Mutating a nanobody against an Aquirufa DUF4286 family protein

The target is a DUF4286 family protein from Aquirufa.

Target sequence: MIQYNISLFIEPSITETALRALKTIIMPEIEKQAFIDQIHLFEISSHQEPDSNGYSLQCWLPEFEEGHKEFIEGVVSGFFQKEFANQYVYFPSQLKRV

Starting nanobody, numbered sequentially rather than by an antibody scheme: QVQLQESGGGLVQAGGSLRLSCAASGSTIDGYNVGWYRQAPGKLRELVAAIFINNPIYYADSVKGRFTISRDNAKNTVYLQMNSLKAEDTAVYYCNASYLTIYGSIDYWGQGTQVTVSS

The two are predicted to dock like this:
Amino acid sequence: MIQYNISLFIEPSITETALRALKTIIMPEIEKQAFIDQIHLFEISSHQEPDSNGYSLQCWLPEFEEGHKEFIEGVVSGFFQKEFANQYVYFPSQLKRV
Amino acid sequence: QVQLQESGGGLVQAGGSLRLSCAASGSTIDGYNVGWYRQAPGKLRELVAAIFINNPIYYADSVKGRFTISRDNAKNTVYLQMNSLKAEDTAVYYCNASYLTIYGSIDYWGQGTQVTVSS
Repeated sequence: MIQYNISLFIEPSITETALRALKTIIMPEIEKQAFIDQIHLFEISSHQEPDSNGYSLQCWLPEFEEGHKEFIEGVVSGFFQKEFANQYVYFPSQLKRV
Repeated sequence: QVQLQESGGGLVQAGGSLRLSCAASGSTIDGYNVGWYRQAPGKLRELVAAIFINNPIYYADSVKGRFTISRDNAKNTVYLQMNSLKAEDTAVYYCNASYLTIYGSIDYWGQGTQVTVSS
């Protein structure tokens, strides 16, 4: 079982709109895929920087393939680059349950 | 608004190769996620390969290692190079250009091109 995580750090000015898009557009688009077991969005509450808000988008992949992370990354980064260029950064991570 | 025209389909022997083209007009193709989908009779349409706006590339497991997607921005065209073709690759292949907005998904589809692989 693999969790693929994208940590998003988003300018405060776009946060409300970006969160709405994540919940109502991006997460449903990703969740359509048969390789997705669960998808969750969390605020990174320990991130206390005045110029960004932090979020964790977590995808659970029971039968992980490399293409699965490229798909997830492509959907997320494509949206943010098109709508909010230069107002976000993201960091993918791949987690294995121990 | 973008318009898409697929070409390059046809009849080919198993083990052969074809290159599909998706020519875009009305807008530049690099502003879209571009996917190749295929649909065989009686089957659901499936995503085969995609090249995303920020450059990630996806392949379905059934075609990985055999198919290659690429984009030529000067020609405003996305290609699907299909090598080592198998009978199960027989389908109508569709090009899709899409992007997500804060209001939803925007999708544009081509008319499709038939690929037939004979044994």

All structures and binding effects described here come from computation, not from measurement.

The first variant carries S98V, in the binder's CDR3 loop, where Ser98 has no steady contact with the target. All told, this variant is predicted to bind far more weakly than the starting design, which remains the incumbent, or best design so far. It cannot be placed reliably on the target, so no contacts explain the loss. Possibly the branched valine disturbs the loop's shape.

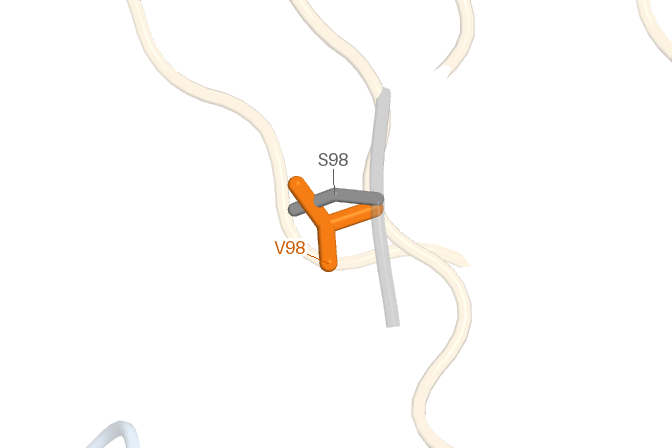
S98V laid onto the starting pose, with the old side chain gray and the new one orange; target residues, blue in close-ups, are too distant to appear here. Throughout, dashed lines are the polar contacts of just the one model drawn; a bond that most other predictions lack is treated as absent in the text.

P56I replaces a CDR2 proline that rests against Glu73 and Gly74 on a target helix. The predicted effect on the binder's hold: tighter, making this the new incumbent. Ile56 keeps both contacts and also reaches the target's Glu70. Elsewhere, binder Asn54 gains a hydrogen bond to target Ser77, while binder Leu100 loses its packing against target Phe79. Isoleucine may cover more of the helix, or removing the rigid proline may let the loop settle.

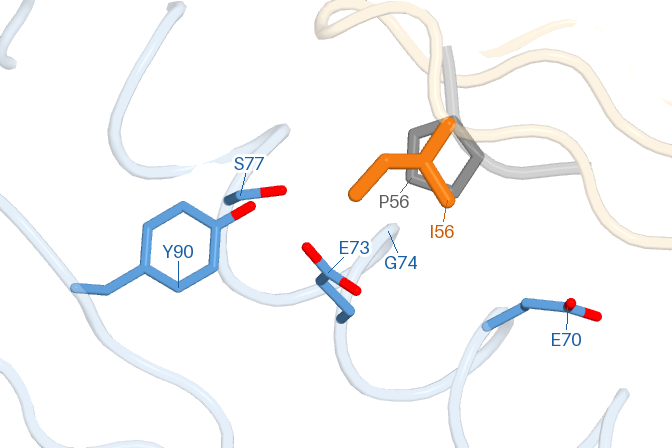
P56I with target residues Glu70, Glu73, Gly74, Ser77 and Tyr90.

S105A removes the hydroxyl from a CDR3 serine that makes no consistent target contact. One would expect this variant to bind about as tightly as the incumbent, and it is not kept. Ala105 only grazes the target's Glu29, suggesting that little depends on the hydroxyl.

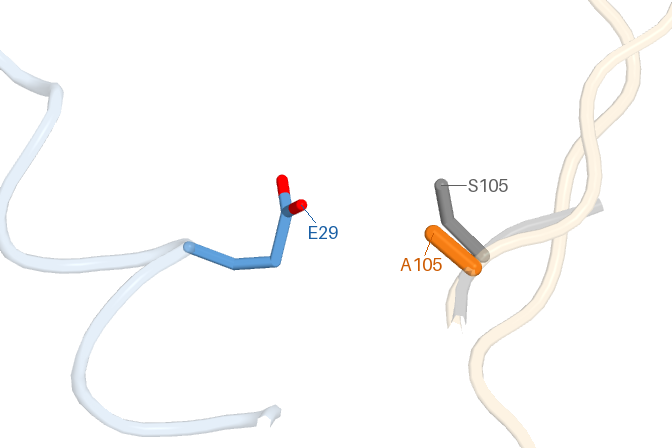
S105A beside the target's Glu29.

I57L changes a CDR2 isoleucine that just brushes the target's Glu70. Overall, modelled binding is essentially no different, so the incumbent stays. Leucine makes the same faint contact, as seems reasonable for a similar side chain at the interface's edge.

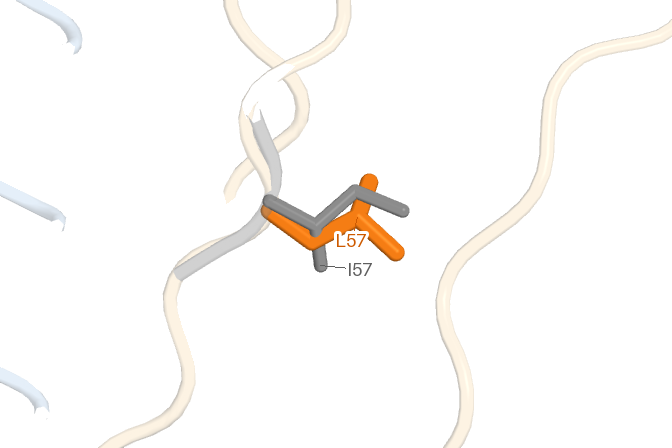
I57L, with no target residue near enough to draw.

The next variant combines I53V in CDR2 with G104A and I106Y in CDR3. Ile53 leans on the target's Lys82, Gly104 skims its Ile25, and Ile106 has no steady partner. The computed effect on the hold: much tighter, and all three mutations pass into the new incumbent.

Val53 now sits against the target's Gly78, whose lack of a side chain leaves room for close packing. Ala104 still only skims Ile25, and Tyr106 finds no steady partner either. The binder's framework gains contacts, however: Tyr37 hydrogen-bonds to target Gln33, Leu47 packs against that same glutamine, and Asp61 forms a backbone hydrogen bond with target Glu65. Meanwhile, binder Gly31 and Tyr99 ease away from Lys82, and Asn54 loses its packing against Ser77 but keeps the hydrogen bond. The nanobody may have reseated itself, though no single mutation can take the credit.

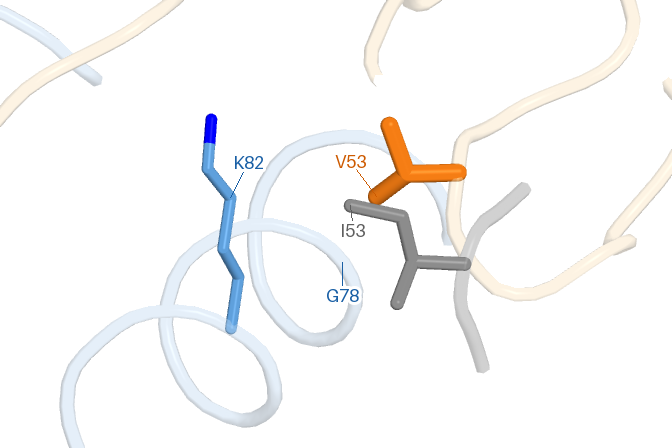
I53V with the target's Gly78 and Lys82.

I57K, S98T and S105A come together. In the incumbent, Ser98 now hydrogen-bonds to the target's Glu29, while Ile57 lightly touches its Glu70, and Ser105 its Ile25 and Glu29. One would expect this variant to bind more weakly, and it is dropped. Lys57 and Ala105 keep the light contacts, but Thr98 loses the hydrogen bond, and binder Leu47 stops packing against target Gln33. That lost bond is a plausible cause, although the new lysine cannot be excluded.

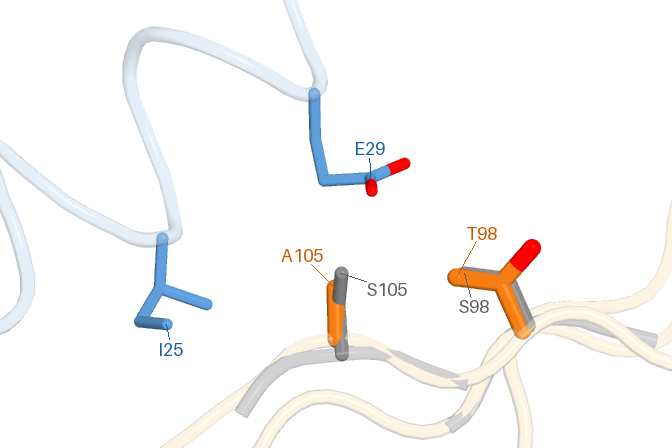
S105A and S98T with the target's Ile25 and Glu29.

Another variant joins Y58W and Y59D in CDR2 to I102V in CDR3. Tyr58 lies against target Gly67 and Phe71, Tyr59 grazes Gly67, and Ile102 nestles among target Thr17, Phe79 and Glu83. Taken together, the mutations are predicted to weaken binding, so the incumbent stands. Trp58 adds the target's Phe35, His68 and Glu70, plus a hydrogen bond to the Gly67 backbone. Val102 adds target Phe84, and Asp59 still grazes Gly67. Binder Asp61, though, loses its backbone bond to target Glu65, so the extra contacts may come at the cost of the framework's fit.

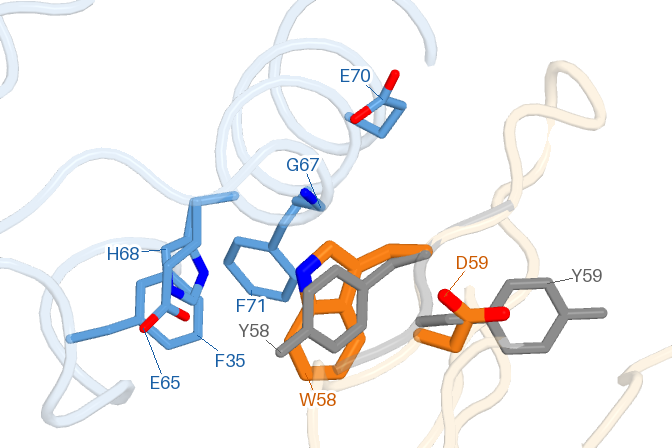
Y58W and Y59D with target residues including Phe35, Glu65, Gly67 and Phe71.

Y58F removes only the hydroxyl from the binder ring lying against target Gly67 and Phe71. The predicted hold: neither tighter nor looser, and Tyr58 stays. Phe58 keeps both contacts and adds the target's Phe35, which suggests that the ring matters more than its hydroxyl.

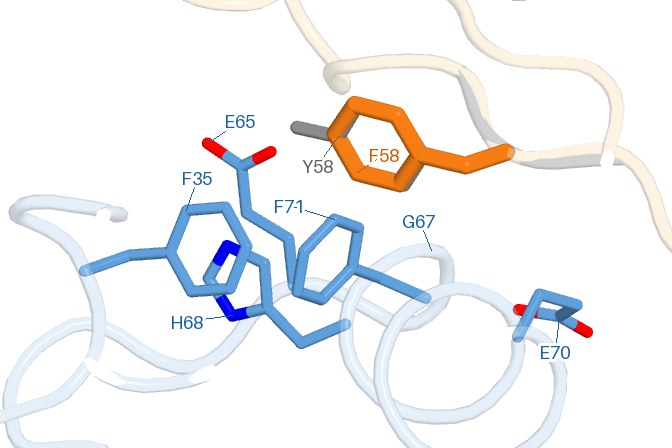
Y58F with target residues including Phe35, Gly67 and Phe71.

Y103H alters a CDR3 tyrosine in marginal contact with the target's Ile25. This variant would be expected to bind about as well as the incumbent, which is retained. Histidine is just as marginal, so neither ring seems to contribute much.

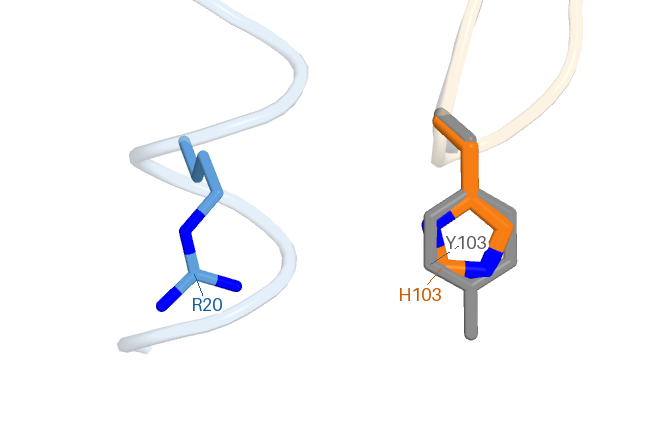
Y103H near the target's Arg20.

Y99K, L100R and A104V all fall in CDR3. Leu100 packs against the target's Ile25, Glu29 and Phe79 and makes a backbone hydrogen bond with its Lys82, while Tyr99 and Ala104 merely brush Lys82 and Ile25, respectively. All told, the variant is computed to bind far more weakly and is discarded. No dependable bound structure emerges. Forcing a charged arginine into a largely hydrophobic patch is a likely problem, but that mutation is not tested alone.

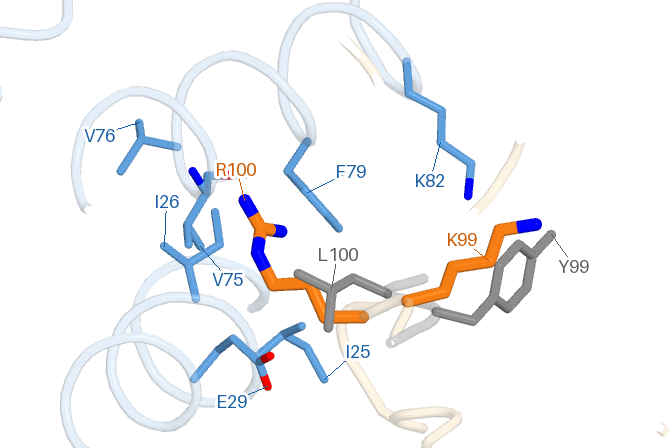
L100R and Y99K laid onto the incumbent's pose, with target residues including Ile25, Glu29, Phe79 and Lys82.

S98Y, I102L and A104V change the serine bonded to target Glu29, the isoleucine against target Thr17, Phe79 and Glu83, and the alanine skimming target Ile25. The modelled effect on the hold: much looser, and none is kept. Tyr98 packs against Glu29 without the hydrogen bond, Leu102 adds target Phe84, and Val104 still skims Ile25. Binder Asp107 no longer sits near the like-charged Glu29, but any relief is evidently too small. Alongside the valine and threonine variants, this suggests that position 98 suits a small serine, although Val104 may share the blame.

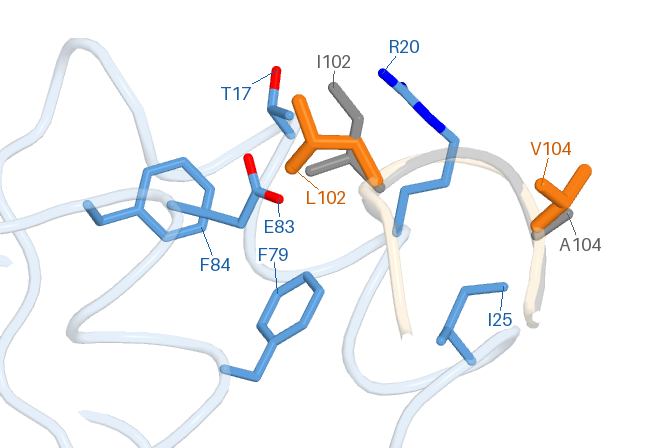
I102L and A104V with target residues including Thr17, Ile25, Phe79, Glu83 and Phe84.

G31D, in CDR1, arrives with Y99L and I102L. Gly31 and Tyr99 scarcely reach the target's Lys82, while Ile102 occupies its patch of Thr17, Phe79 and Glu83. One would expect binding about as tight as the incumbent's, so nothing carries forward. Asp31 and Leu99 remain at the fringe of Lys82, with no salt bridge from the aspartate. Leu102 trades Thr17 for target Phe84, and binder Leu100 loses its backbone bond to Lys82. These shifts may be minor or may offset one another.

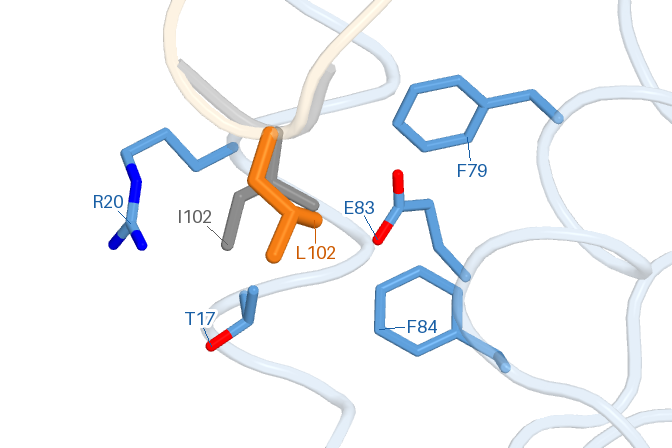
I102L with target residues Thr17, Arg20, Phe79, Glu83 and Phe84.

Next are N54K in CDR2 and S105L and D107Y in CDR3. Asn54 hydrogen-bonds to target Ser77 and rests on Gly78, and Ser105 brushes target Ile25 and Glu29. Asp107 forms a salt bridge with target Lys32 while lying near Glu29. Altogether, the variant is predicted to bind much more weakly and is set aside. Its position on the target is too uncertain to read contacts from, but replacing both a hydrogen-bonding residue and a salt-bridge partner could well be costly.

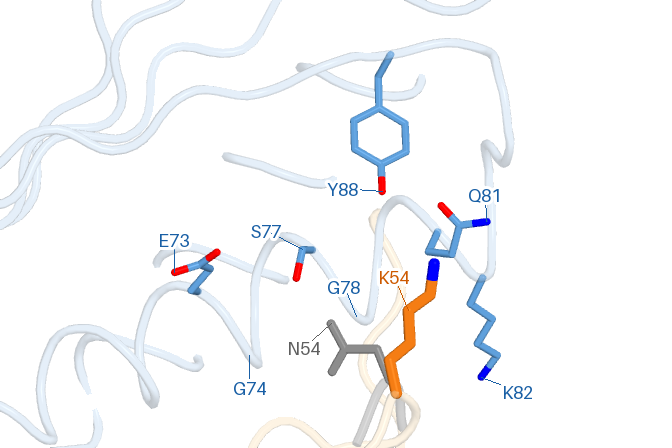
N54K laid onto the incumbent's pose, with target residues including Ser77, Gly78 and Lys82.

Y99L, I102V and S105A shrink three CDR3 side chains. Ile102 packs against target Thr17, Phe79 and Glu83, whereas Tyr99 only grazes target Lys82, and Ser105 target Ile25 and Glu29. The expected change in hold: essentially none, leaving the incumbent in place. Val102 keeps Thr17 and Glu83 but lets go of Phe79, Leu99 grazes Lys82, and Ala105 grazes only Ile25. These positions appear to tolerate modest trimming.

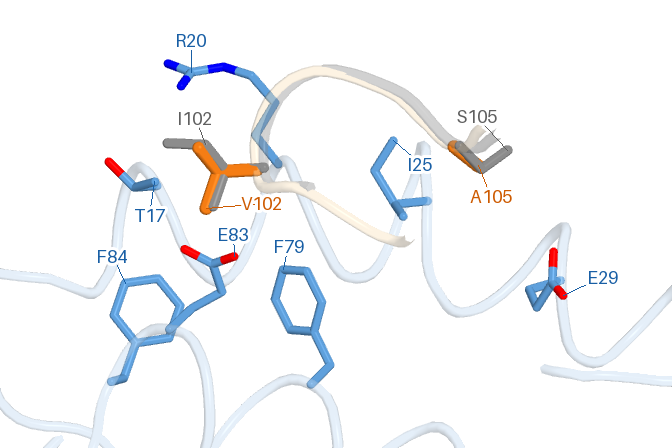
I102V and S105A with target residues including Thr17, Ile25, Phe79 and Glu83.

Y99F, T101R and S105R alter CDR3 residues with only glancing contacts: Tyr99 with target Lys82, Thr101 with target Ile25, Phe79 and Glu83, and Ser105 with target Ile25 and Glu29. One would expect far weaker binding than the incumbent's, and the variant is rejected. It yields no trustworthy bound arrangement, so the cause is uncertain. Two bulky, charged arginines may be hard to accommodate near Ile25, even with glutamates close by.

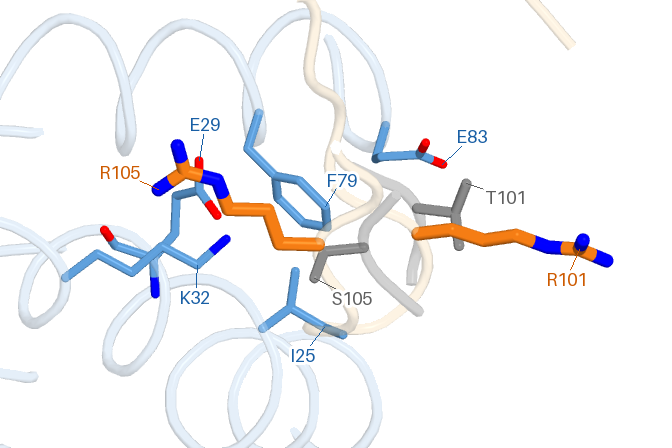
S105R and T101R laid onto the incumbent's pose, with target residues Ile25, Glu29, Lys32, Phe79 and Glu83.

N54K now appears alone, replacing the asparagine that bonds to target Ser77 and rests on Gly78. On balance, the variant is modelled as binding far more weakly, so Asn54 stays. Lys54 hardly touches either residue, and binder Ile102 loses its packing against target Phe79. This mutation is enough for a large loss, probably because a long lysine cannot reproduce asparagine's close polar fit against the helix.

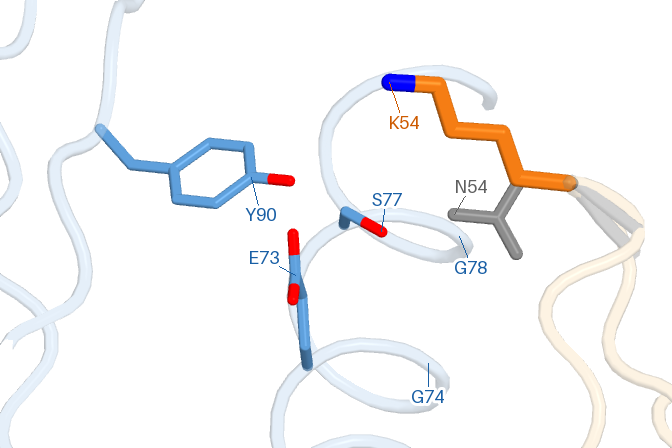
N54K with target residues Glu73, Gly74, Ser77, Gly78 and Tyr90.

Y58K puts a flexible, charged chain in place of the ring against target Gly67 and Phe71. The predicted effect on the hold: far looser, and the incumbent remains. Lys58 hydrogen-bonds to the Gly67 backbone and packs against Gly67 and target Glu70, but leaves Phe71. Binder Val53 picks up target Lys82, while the framework loses the Tyr37 and Leu47 contacts with target Gln33 and the Asp61 backbone bond to target Glu65. The ring on Phe71 may therefore help seat the neighbouring framework.

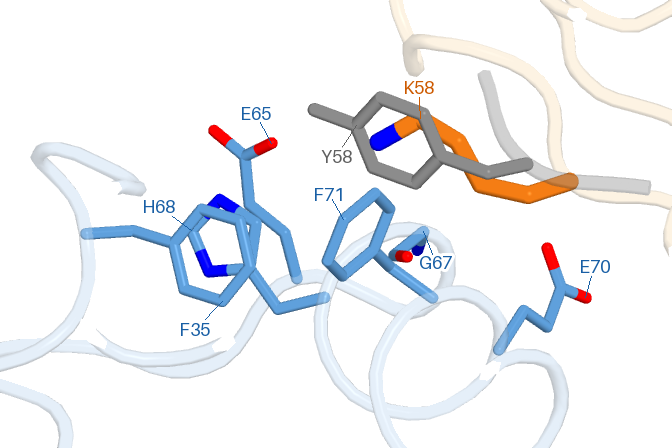
Y58K with target residues including Glu65, Gly67, Glu70 and Phe71.

Y58W, by itself, enlarges that same ring beside target Gly67 and Phe71. Compared with the incumbent, this variant is expected to bind more weakly, and it is not adopted. Trp58 keeps Phe71, gives up Gly67, and reaches target Phe35, His68 and Glu70, hydrogen-bonding to His68. As in the earlier tryptophan variant, binder Asp61 loses its backbone bond to target Glu65, suggesting that the larger ring nudges the framework out of place.

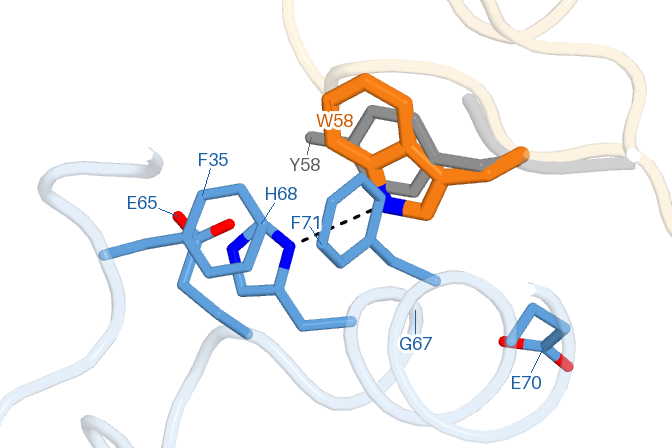
Y58W with target residues Phe35, Glu65, Gly67, His68, Glu70 and Phe71.

I56V shortens the CDR2 isoleucine lying across target Glu70, Glu73 and Gly74. All told, predicted binding is about the same, and Ile56 is retained. Val56 loses Glu73 but keeps Glu70 and Gly74, so the Glu73 contact seems dispensable.

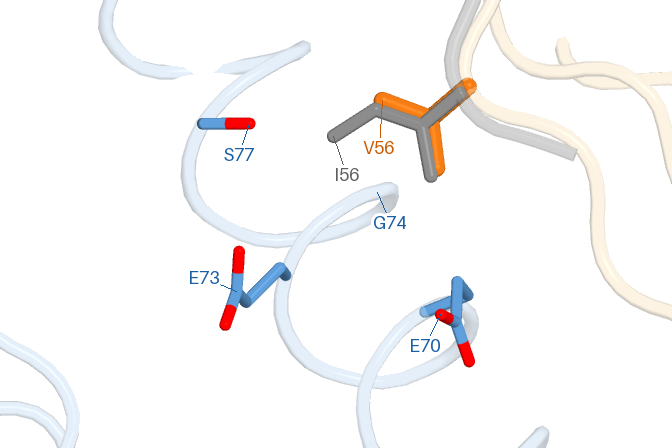
I56V with target residues Glu70, Glu73, Gly74 and Ser77.

The best design overall carries I53V, P56I, G104A and I106Y. It is predicted to bind far better than the starting nanobody, and its interface is modelled with confidence.

Final sequence: QVQLQESGGGLVQAGGSLRLSCAASGSTIDGYNVGWYRQAPGKLRELVAAIFVNNIIYYADSVKGRFTISRDNAKNTVYLQMNSLKAEDTAVYYCNASYLTIYASYDYWGQGTQVTVSS

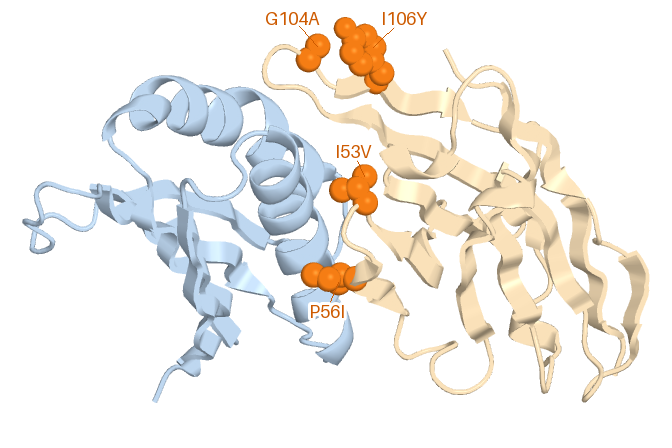
The final complex, with the target pale blue, the binder pale orange and the side chains that differ from the start as orange spheres.

Against this target, the predictions favor a CDR2 that fits closely along the helix bearing Phe71, Gly74 and Gly78. Binder Phe52 covers target Phe71, Gly74 and Val75, and binder Val53 sits on Gly78, though its benefit is seen only together with Ala104 and Tyr106. Position 54 suits asparagine, bonded to target Ser77. Position 56 suits a branched hydrophobic residue, isoleucine or valine, over proline. Position 58 suits tyrosine or phenylalanine against Phe71, with framework residues Tyr37, Leu47 and Asp61 meeting target Gln33 and Glu65.

In CDR3, the favored design keeps a small Ser98 bonded to target Glu29, a hydrophobic Leu100 against target Ile25 and Phe79, and Asp107 paired with target Lys32, although the latter two are only ever changed in combinations. Position 102 appears to accept isoleucine, leucine or valine, and peripheral positions 57, 99, 103 and 105 tolerate mild swaps. The predictions disfavor lysine at 54 or 58, tryptophan at 58, larger residues at 98, and the combinations that bring arginine into CDR3. They also caution against judging a side chain by its own added contacts when others are lost elsewhere.